The target is a zinc finger DksA/TraR C4-type domain-containing protein from Nitrospirota.

Target sequence: MTKRVRLREELSRQRTSLLTEWNFSLVPPSERACYADPADQASNDFEQDLAIQVRTRMIARLKRIERALQLTQTKSYGCCRRCRKAIPYARLTVQPDTLFCVSCLARMERKHYRH

Starting minibinder: MSEEEREERRRKMRELERTMEELDRAVREGGSFEEIRRLLIRALELMVSLSKNSFRELAQNALRAVKADGISGRSLQNLILHAEVIYYMLKSEQ

The two are predicted to dock like this:
């Protein structure tokens, strides 16, 4: 049993957890509350924006997990996609879906912020 | 992926785009509950056929939810939001 196999199993577990969270979100919290009709929904633009943000973040994370799972089938898993340096195993045990080393991730965040 | 599969995928994406536009219009213009539900079902069917792996499962679960007997207007609106998120993801892959 290799470090790669352990990390692949953890990624699979996280994928299942996200799918469970998605399925739970298919039922709105307000199903337990007394909302009278769809017309009242127009006054909750903030709630709709928040729900979209949450779902978008779930899908973005699922994309990272699926990409990381594909990479575990090759020798490419654990290498930064930008600089090709090895990502430390300790970091992968904490966040197995990471695709970039700390330095490259920080650089990418600065570039995004400048726009 | 074969050239035939790519062309079929393009046709499905064009149909999905039209269906999402019709859905948005029906919601804005106060279309009937059954019209909106029918459009959402068709959109999700297209998303299932266009999606792979976990993303296909996401769409399948939403489709099952919209087909449930006695679905509320609140649940229908929530599922429209889910469909919009899946659609955005599919468009970003083009």
């Amino acid at each position: 049993m290799t470090k790669r196999v352990r990390l692949r199993e953890e990624l699979s577990r996280q994928r299942t957890s996200l799918l469970t969270e998605w399925n739970f979100s298919l039922v709105p919290p307000s199903e337990r509350a007394c909302y009278a009709d769809p017309a009242d929904q127009a006054s909750n633009d903030f709630e709709q924006d928040l729900a979209i943000q949450v779902r978008t973040r779930m899908i973005a994370r699922l994309k990272r997990i699926e990409r990381a799972l594909q990479l575990t089938q090759t020798k490419s898993y654990g290498c930064c996609r930008r600089c090709r340096k090895a990502i430390p195993y300790a970091r992968l045990t904490v966040q197995p879906d990471t695709l970039f080393c700390v330095s490259c991730l920080a650089r990418m965040e600065r570039k995004h912020y400048r726009h | 992926m074969s050239e035939e599969e790519r062309e079929e995928r393009r046709r499905k994406m064009r149909e999905l785009e039209r269906t999402m536009e019709e859905l948005d219009r029906a919601v804005r213009e106060g279309g009937s509950f059954e019209e909106i539900r029918r459009l959402l079902i068709r959109a999700l069917e297209l998303m299932v056929s266009l999606s792979k792996n976990s993303f296909r499962e996401l769409a399948q679960n939403a489709l099952r939810a919209v087909k449930a007997d006695g679905i509320s207007g609140r649940s229908l609106q929530n599922l429209i939001l889910h469909a919009e998120v899946i659609y955005y993801m599919l468009k970003s892959e083009q």

All structures and binding effects here are computed predictions, not experimental measurements.

Problem. The first candidate mutates binder F to E at position 55 and R to F at 74. F55 rests against target I59, L62 and K63; R74 touches P28 and hydrogen-bonds to S30 and Q41. True or false: binding stays about equal?

Solution. False; predicted binding is worse, with no reliable pose. Lost hydrophobic packing or lost hydrogen bonds could be responsible. The start remains the working design.

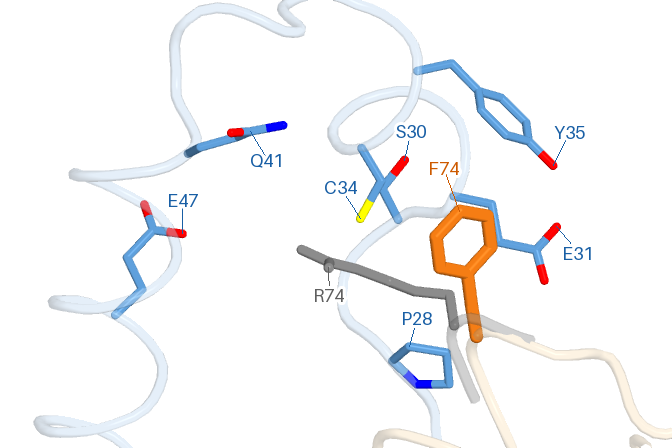
R to F at 74 near target P28, S30 and Q41, with the old side chain gray, the new orange and target residues blue. Only one of the repeated predictions is pictured each time, with dashes for its possible hydrogen bonds; the discussion ignores those that don't recur across predictions.

Problem. What happens when V, touching target R55 and I59, becomes T at position 85?

Solution. Predicted binding falls sharply, leaving the pose uncertain. In this setting, a hydroxyl may not repay the loss of a methyl group.

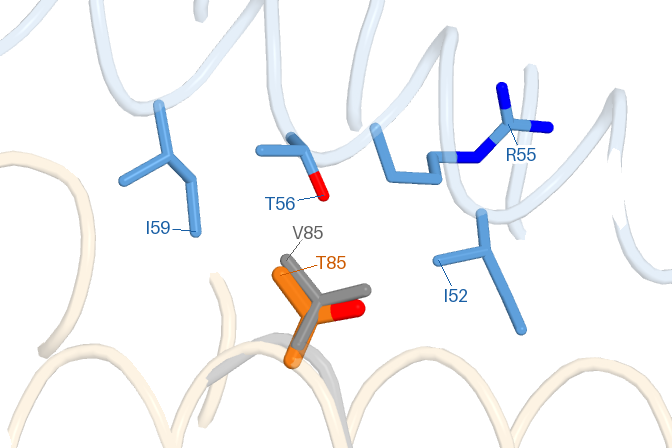
V to T at 85, overlaid on the earlier pose, near target R55 and I59.

Problem. Binder L58 nestles among target L19, W22, I59 and L62, its backbone hydrogen-bonded to W22. Does L to F at position 58 weaken binding?

Solution. Yes, in the prediction, and no dependable pose emerges. The ring may be too bulky.

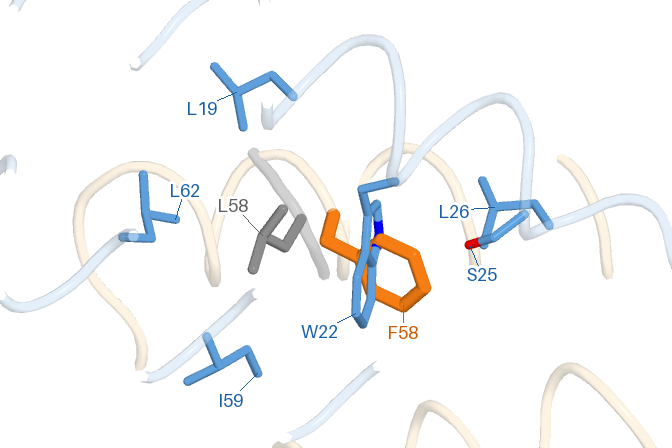
L to F at 58, overlaid on the earlier pose, near target L19 and W22.

Problem. Suppose that same leucine changes from L to M at position 58. What follows?

Solution. Binding is expected to weaken, again without a clear pose. Methionine is hydrophobic but longer and unbranched, so shape probably matters.

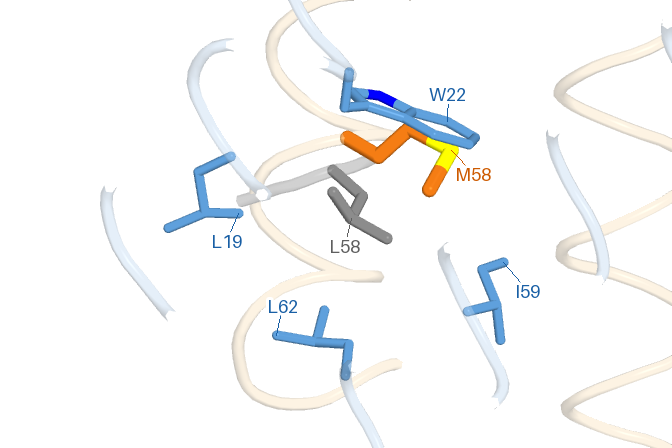
L to M at 58, overlaid on the earlier pose, near target W22 and L62.

Problem. Binder S75 hydrogen-bonds to target E31, and L79 touches target L26. How does S to D at position 75, with L to T at 79, rank?

Solution. Below the working design in predicted binding. The binder repositions, D75 grazing target R32 and Q48, and T79 grazing P29. Repulsion from E31 or lost hydrophobic contact could explain it.

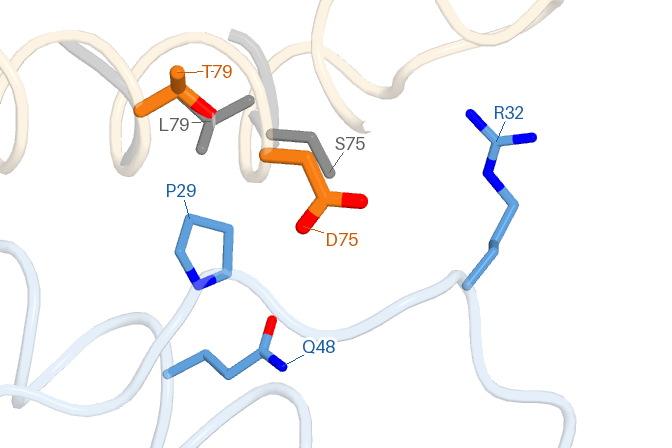
S to D at 75 and L to T at 79 near target P29, R32 and Q48, with the old binder overlaid on the new pose.

Problem. Take N to F at position 78 and I to L at 86. N78 hydrogen-bonds to the target backbone at S25 and L26 and touches P28; I86 meets target W22. True or false: binding is about equal?

Solution. False; computed binding is worse, the pose unresolved. Phenylalanine cannot make those hydrogen bonds, though either mutation may contribute.

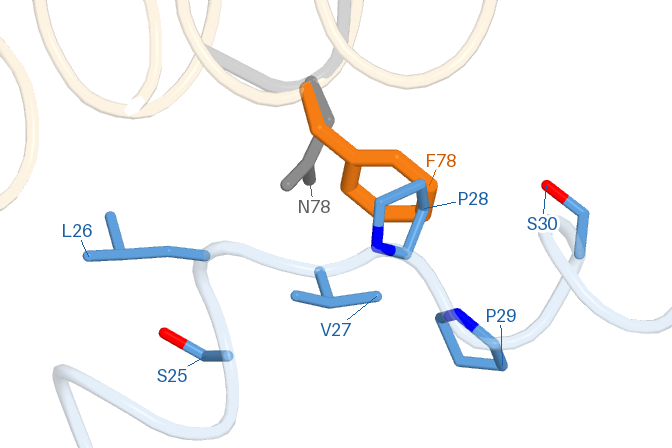
N to F at 78, overlaid on the earlier pose, near target S25, L26 and P28.

Problem. What happens with E to D at position 57, L to F at 58 and R to Y at 74? The original residues touch target L19, the W22 patch and the P28 region, respectively.

Solution. Predicted binding drops steeply, with no trustworthy pose. F58 is unfavorable alone, and the other mutations probably add to the cost.

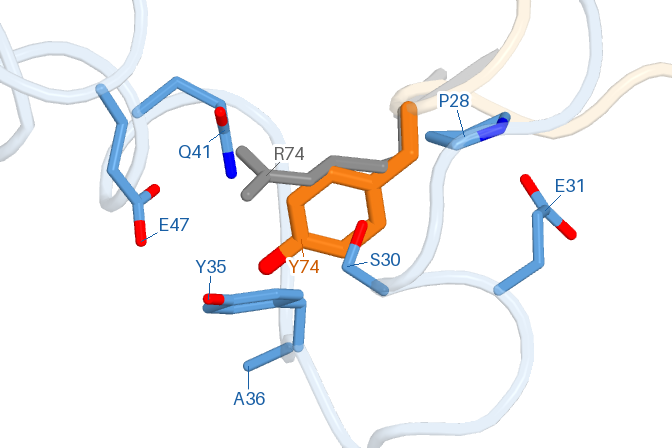
R to Y at 74, overlaid on the earlier pose, near target P28, S30 and Q41.

Problem. Binder L81 touches target I52; H82 lies against target W22, S25, L26 and R55, hydrogen-bonding to S25 and R55. Does L to E at position 81, with H to F at 82, weaken binding?

Solution. Yes, greatly, as modelled, and the pose is uncertain. Losing histidine's hydrogen bonds or placing a charge beside I52 could be responsible.

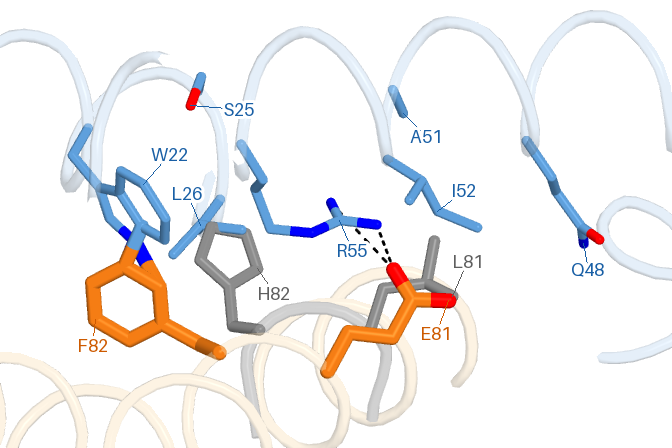
L to E at 81 and H to F at 82 near target S25, I52 and R55.

Problem. Suppose only the residue touching target I52 changes, L to A at position 81. What follows?

Solution. Binding is expected to improve, making this the working design. A81 has no steady contact, but binder S54 gains target R15 and binder S75 gains P28. Less bulk may let the helices settle better.

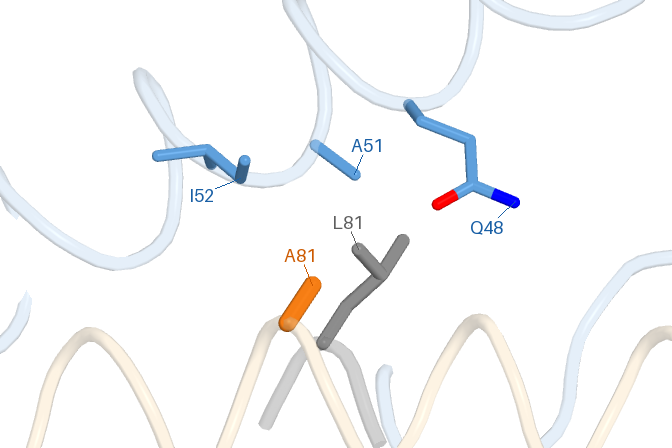
L to A at 81 near target Q48, A51 and I52.

Problem. How does A to M at position 62, R to K at 74 and M to F at 89 rank? The old residues respectively graze target L26, touch P28 and touch I59.

Solution. Above the working design in predicted binding, so all three carry forward. M62 meets target W22 and L26, F89 covers T56, I59, A60 and K63, and K74 makes only glancing contacts. Binder E93 gains a salt bridge to K63, while E57 loses L19 and L58 its hydrogen bond. Broader hydrophobic coverage may help, but no mutation is isolated.

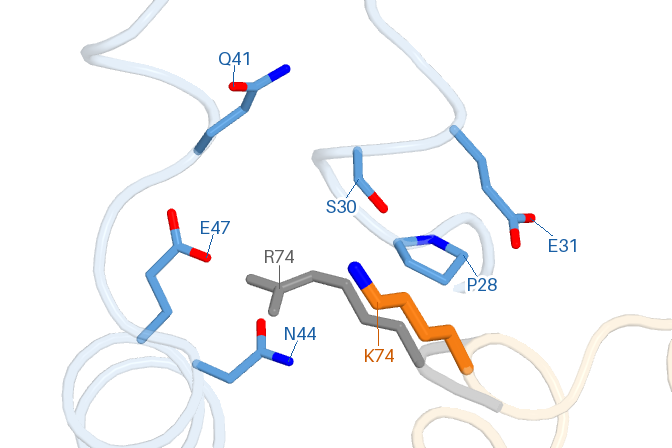
R to K at 74 near target P28, S30 and E31.

Problem. Take D to A at position 24, which lacks steady target contact, and L to I at 58, now touching target L19, W22 and L62. True or false: binding is about equal?

Solution. False; predicted binding is better, and both mutations are kept. I58 retains L19 and W22, A24 makes no lasting contact, and binder N78 and H82 lose hydrogen bonds to target R55. These contacts do not explain the gain.

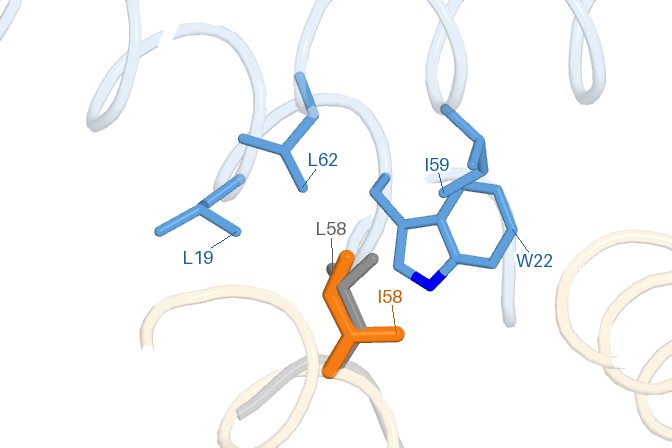
L to I at 58 near target L19, W22 and L62.

Problem. Binder S54 touches target L19, L62 and E66, hydrogen-bonding to E66 through backbone and side chain. What happens with S to A at position 54?

Solution. Predicted binding stays about level, so the working design stands. Alanine keeps the packing without the hydrogen bonds; a new salt bridge from binder E57 to target R15 may compensate.

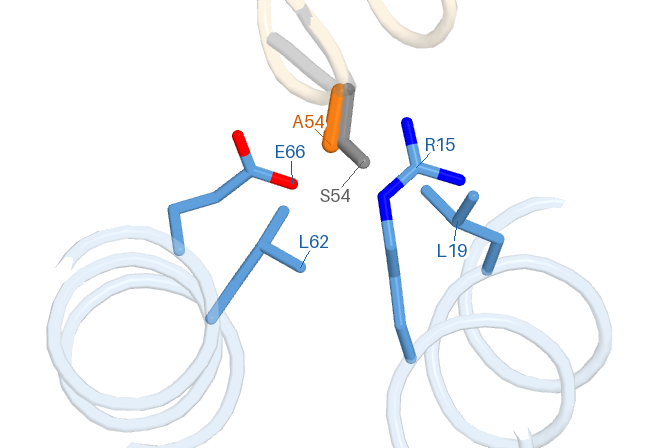
S to A at 54 near target R15 and E66.

Problem. Binder H82 still touches target W22, S25, L26 and R55 and hydrogen-bonds to S25. Does H to Y at position 82 weaken binding?

Solution. Yes, as computed. Tyrosine loses S25, and binder N78 loses its bonds to the target backbone. Despite new contacts elsewhere, the larger ring seems to disrupt this polar network.

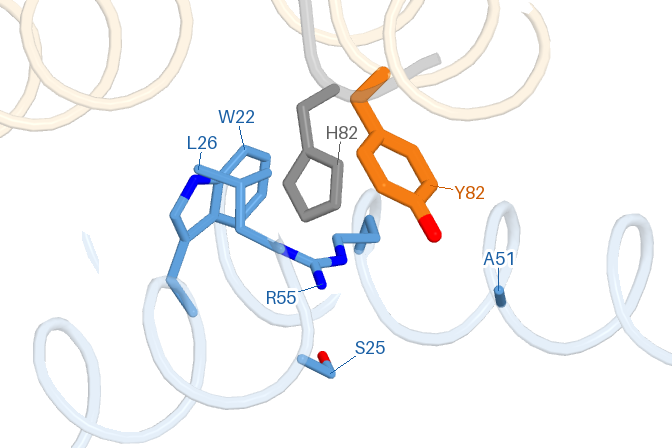
H to Y at 82 near target W22, S25 and R55.

Problem. Suppose S, bonded to target E66, becomes L at position 54, and I, touching target W22 and I59, becomes F at 86. What follows?

Solution. Little change is predicted, and neither is kept. L54 loses the hydrogen bonds but reaches target R15, while F86 only brushes I59. Binder N78 and H82 regain bonds to target R55, perhaps offsetting the losses.

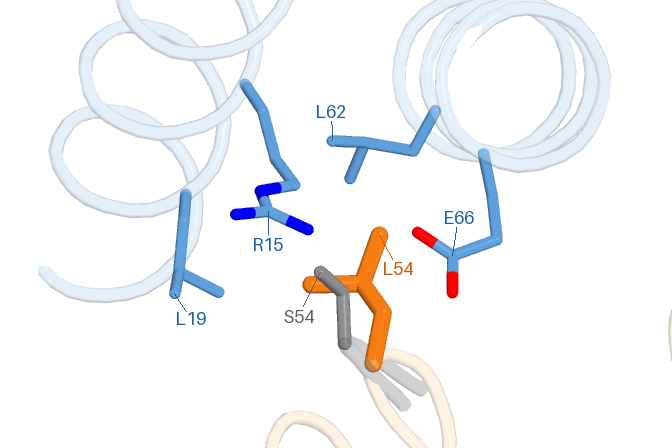
S to L at 54 near target R15, L19 and E66.

Problem. Binder F55 touches target I59, L62 and K63; M62 touches target W22 and L26. How does F to Y at position 55, with M to L at 62, rank?

Solution. Below the working design in predicted binding. In an altered pose, Y55 meets target L19, W22 and L62 and hydrogen-bonds to E66, while the new leucine keeps only L26. Either mutation might unseat the original packing.

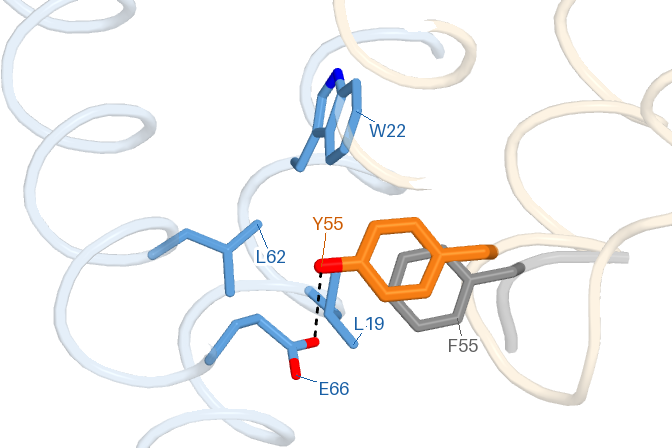
F to Y at 55 near target W22 and E66, with the old binder overlaid on the new pose.

Problem. S to D at position 54 replaces the serine bonded to target E66. True or false: binding is about equal?

Solution. False; predicted binding is far worse, without a credible pose. Since alanine and leucine are tolerated, repulsion from E66 is the likely cause.

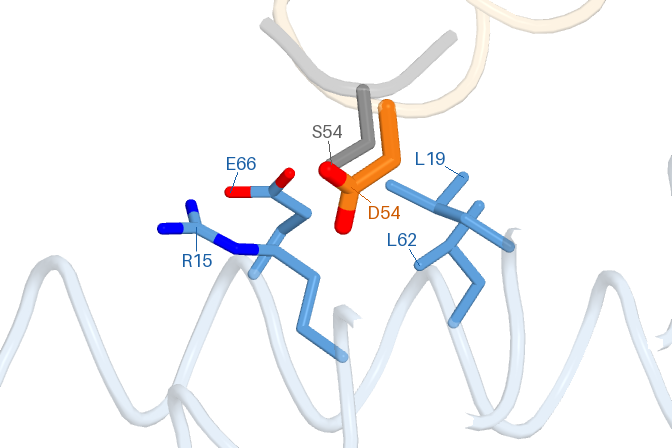
S to D at 54, overlaid on the earlier pose, near target E66.

Problem. What happens with V to T at position 85 in the current working design, where valine touches target R55 and I59?

Solution. Predicted binding goes up, and the mutation is kept. T85 touches target W22 and R55 and hydrogen-bonds to R55. The intervening mutations may position its hydroxyl to find a partner, reversing the earlier result.

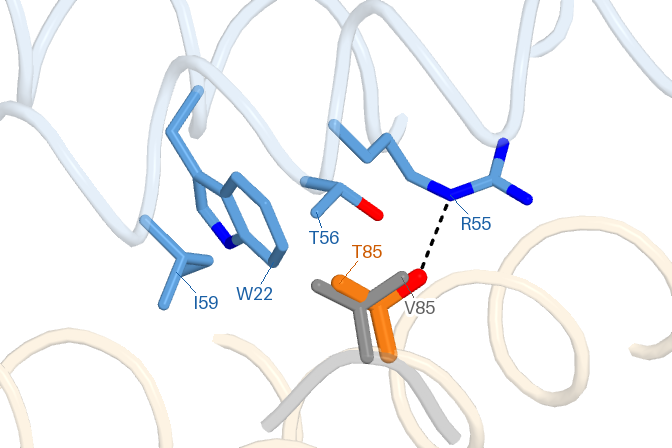
V to T at 85 near target W22 and R55.

Problem. Binder S54 bonds to target E66, and S75 touches target P28. Does S to A at position 54, with S to T at 75, weaken binding?

Solution. No, predicted binding looks unaffected, and neither is kept. A54 loses the E66 bonds, while T75 adds one to target E31, possibly an even trade.

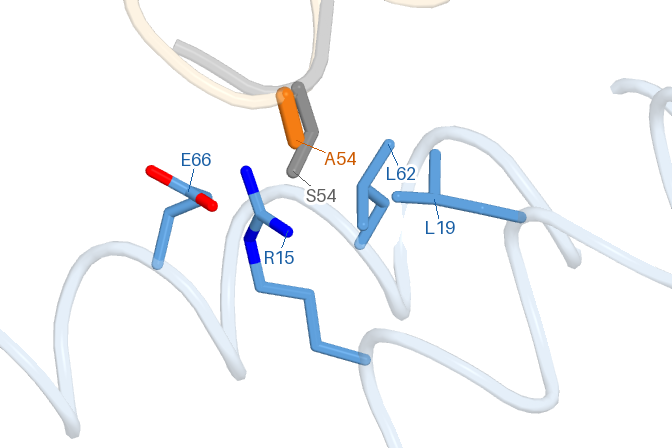
S to A at 54 near target L19, L62 and E66.

The best design carries A24, I58, M62, K74, A81, T85 and F89. It has a confidently modelled interface and is predicted to bind far better than the start.

Final sequence: MSEEEREERRRKMRELERTMEELARAVREGGSFEEIRRLLIRALELMVSLSKNSFREIAQNMLRAVKADGISGKSLQNLIAHAETIYYFLKSEQ

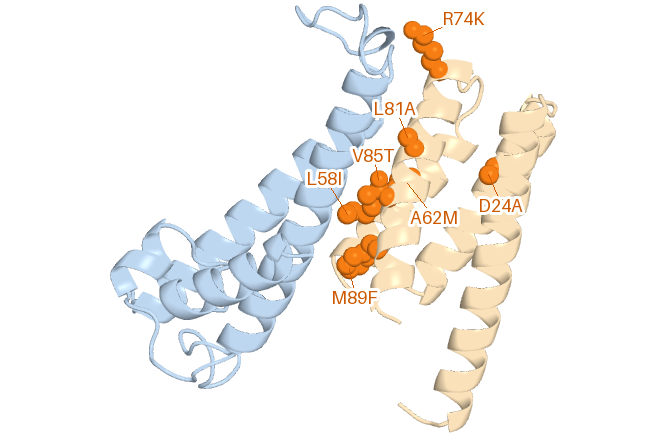
The final complex, with the target pale blue, the binder pale orange and mutated side chains as orange spheres.

The predictions favor hydrophobic binder residues F55, I58, M62, L79, I86 and F89 covering target L19, W22, L26, I59 and L62. Beside them, they favor polar partners: binder N78 and H82 bonding around target S25, E93 pairing with target K63, and T85 where it can bond to target R55. Binder position 81 does best small, and 54 uncharged.

They disfavor aspartate at 54, phenylalanine or methionine at 58, and tyrosine at 82. As position 85 shows, a side chain's value can depend on the rest of the binder.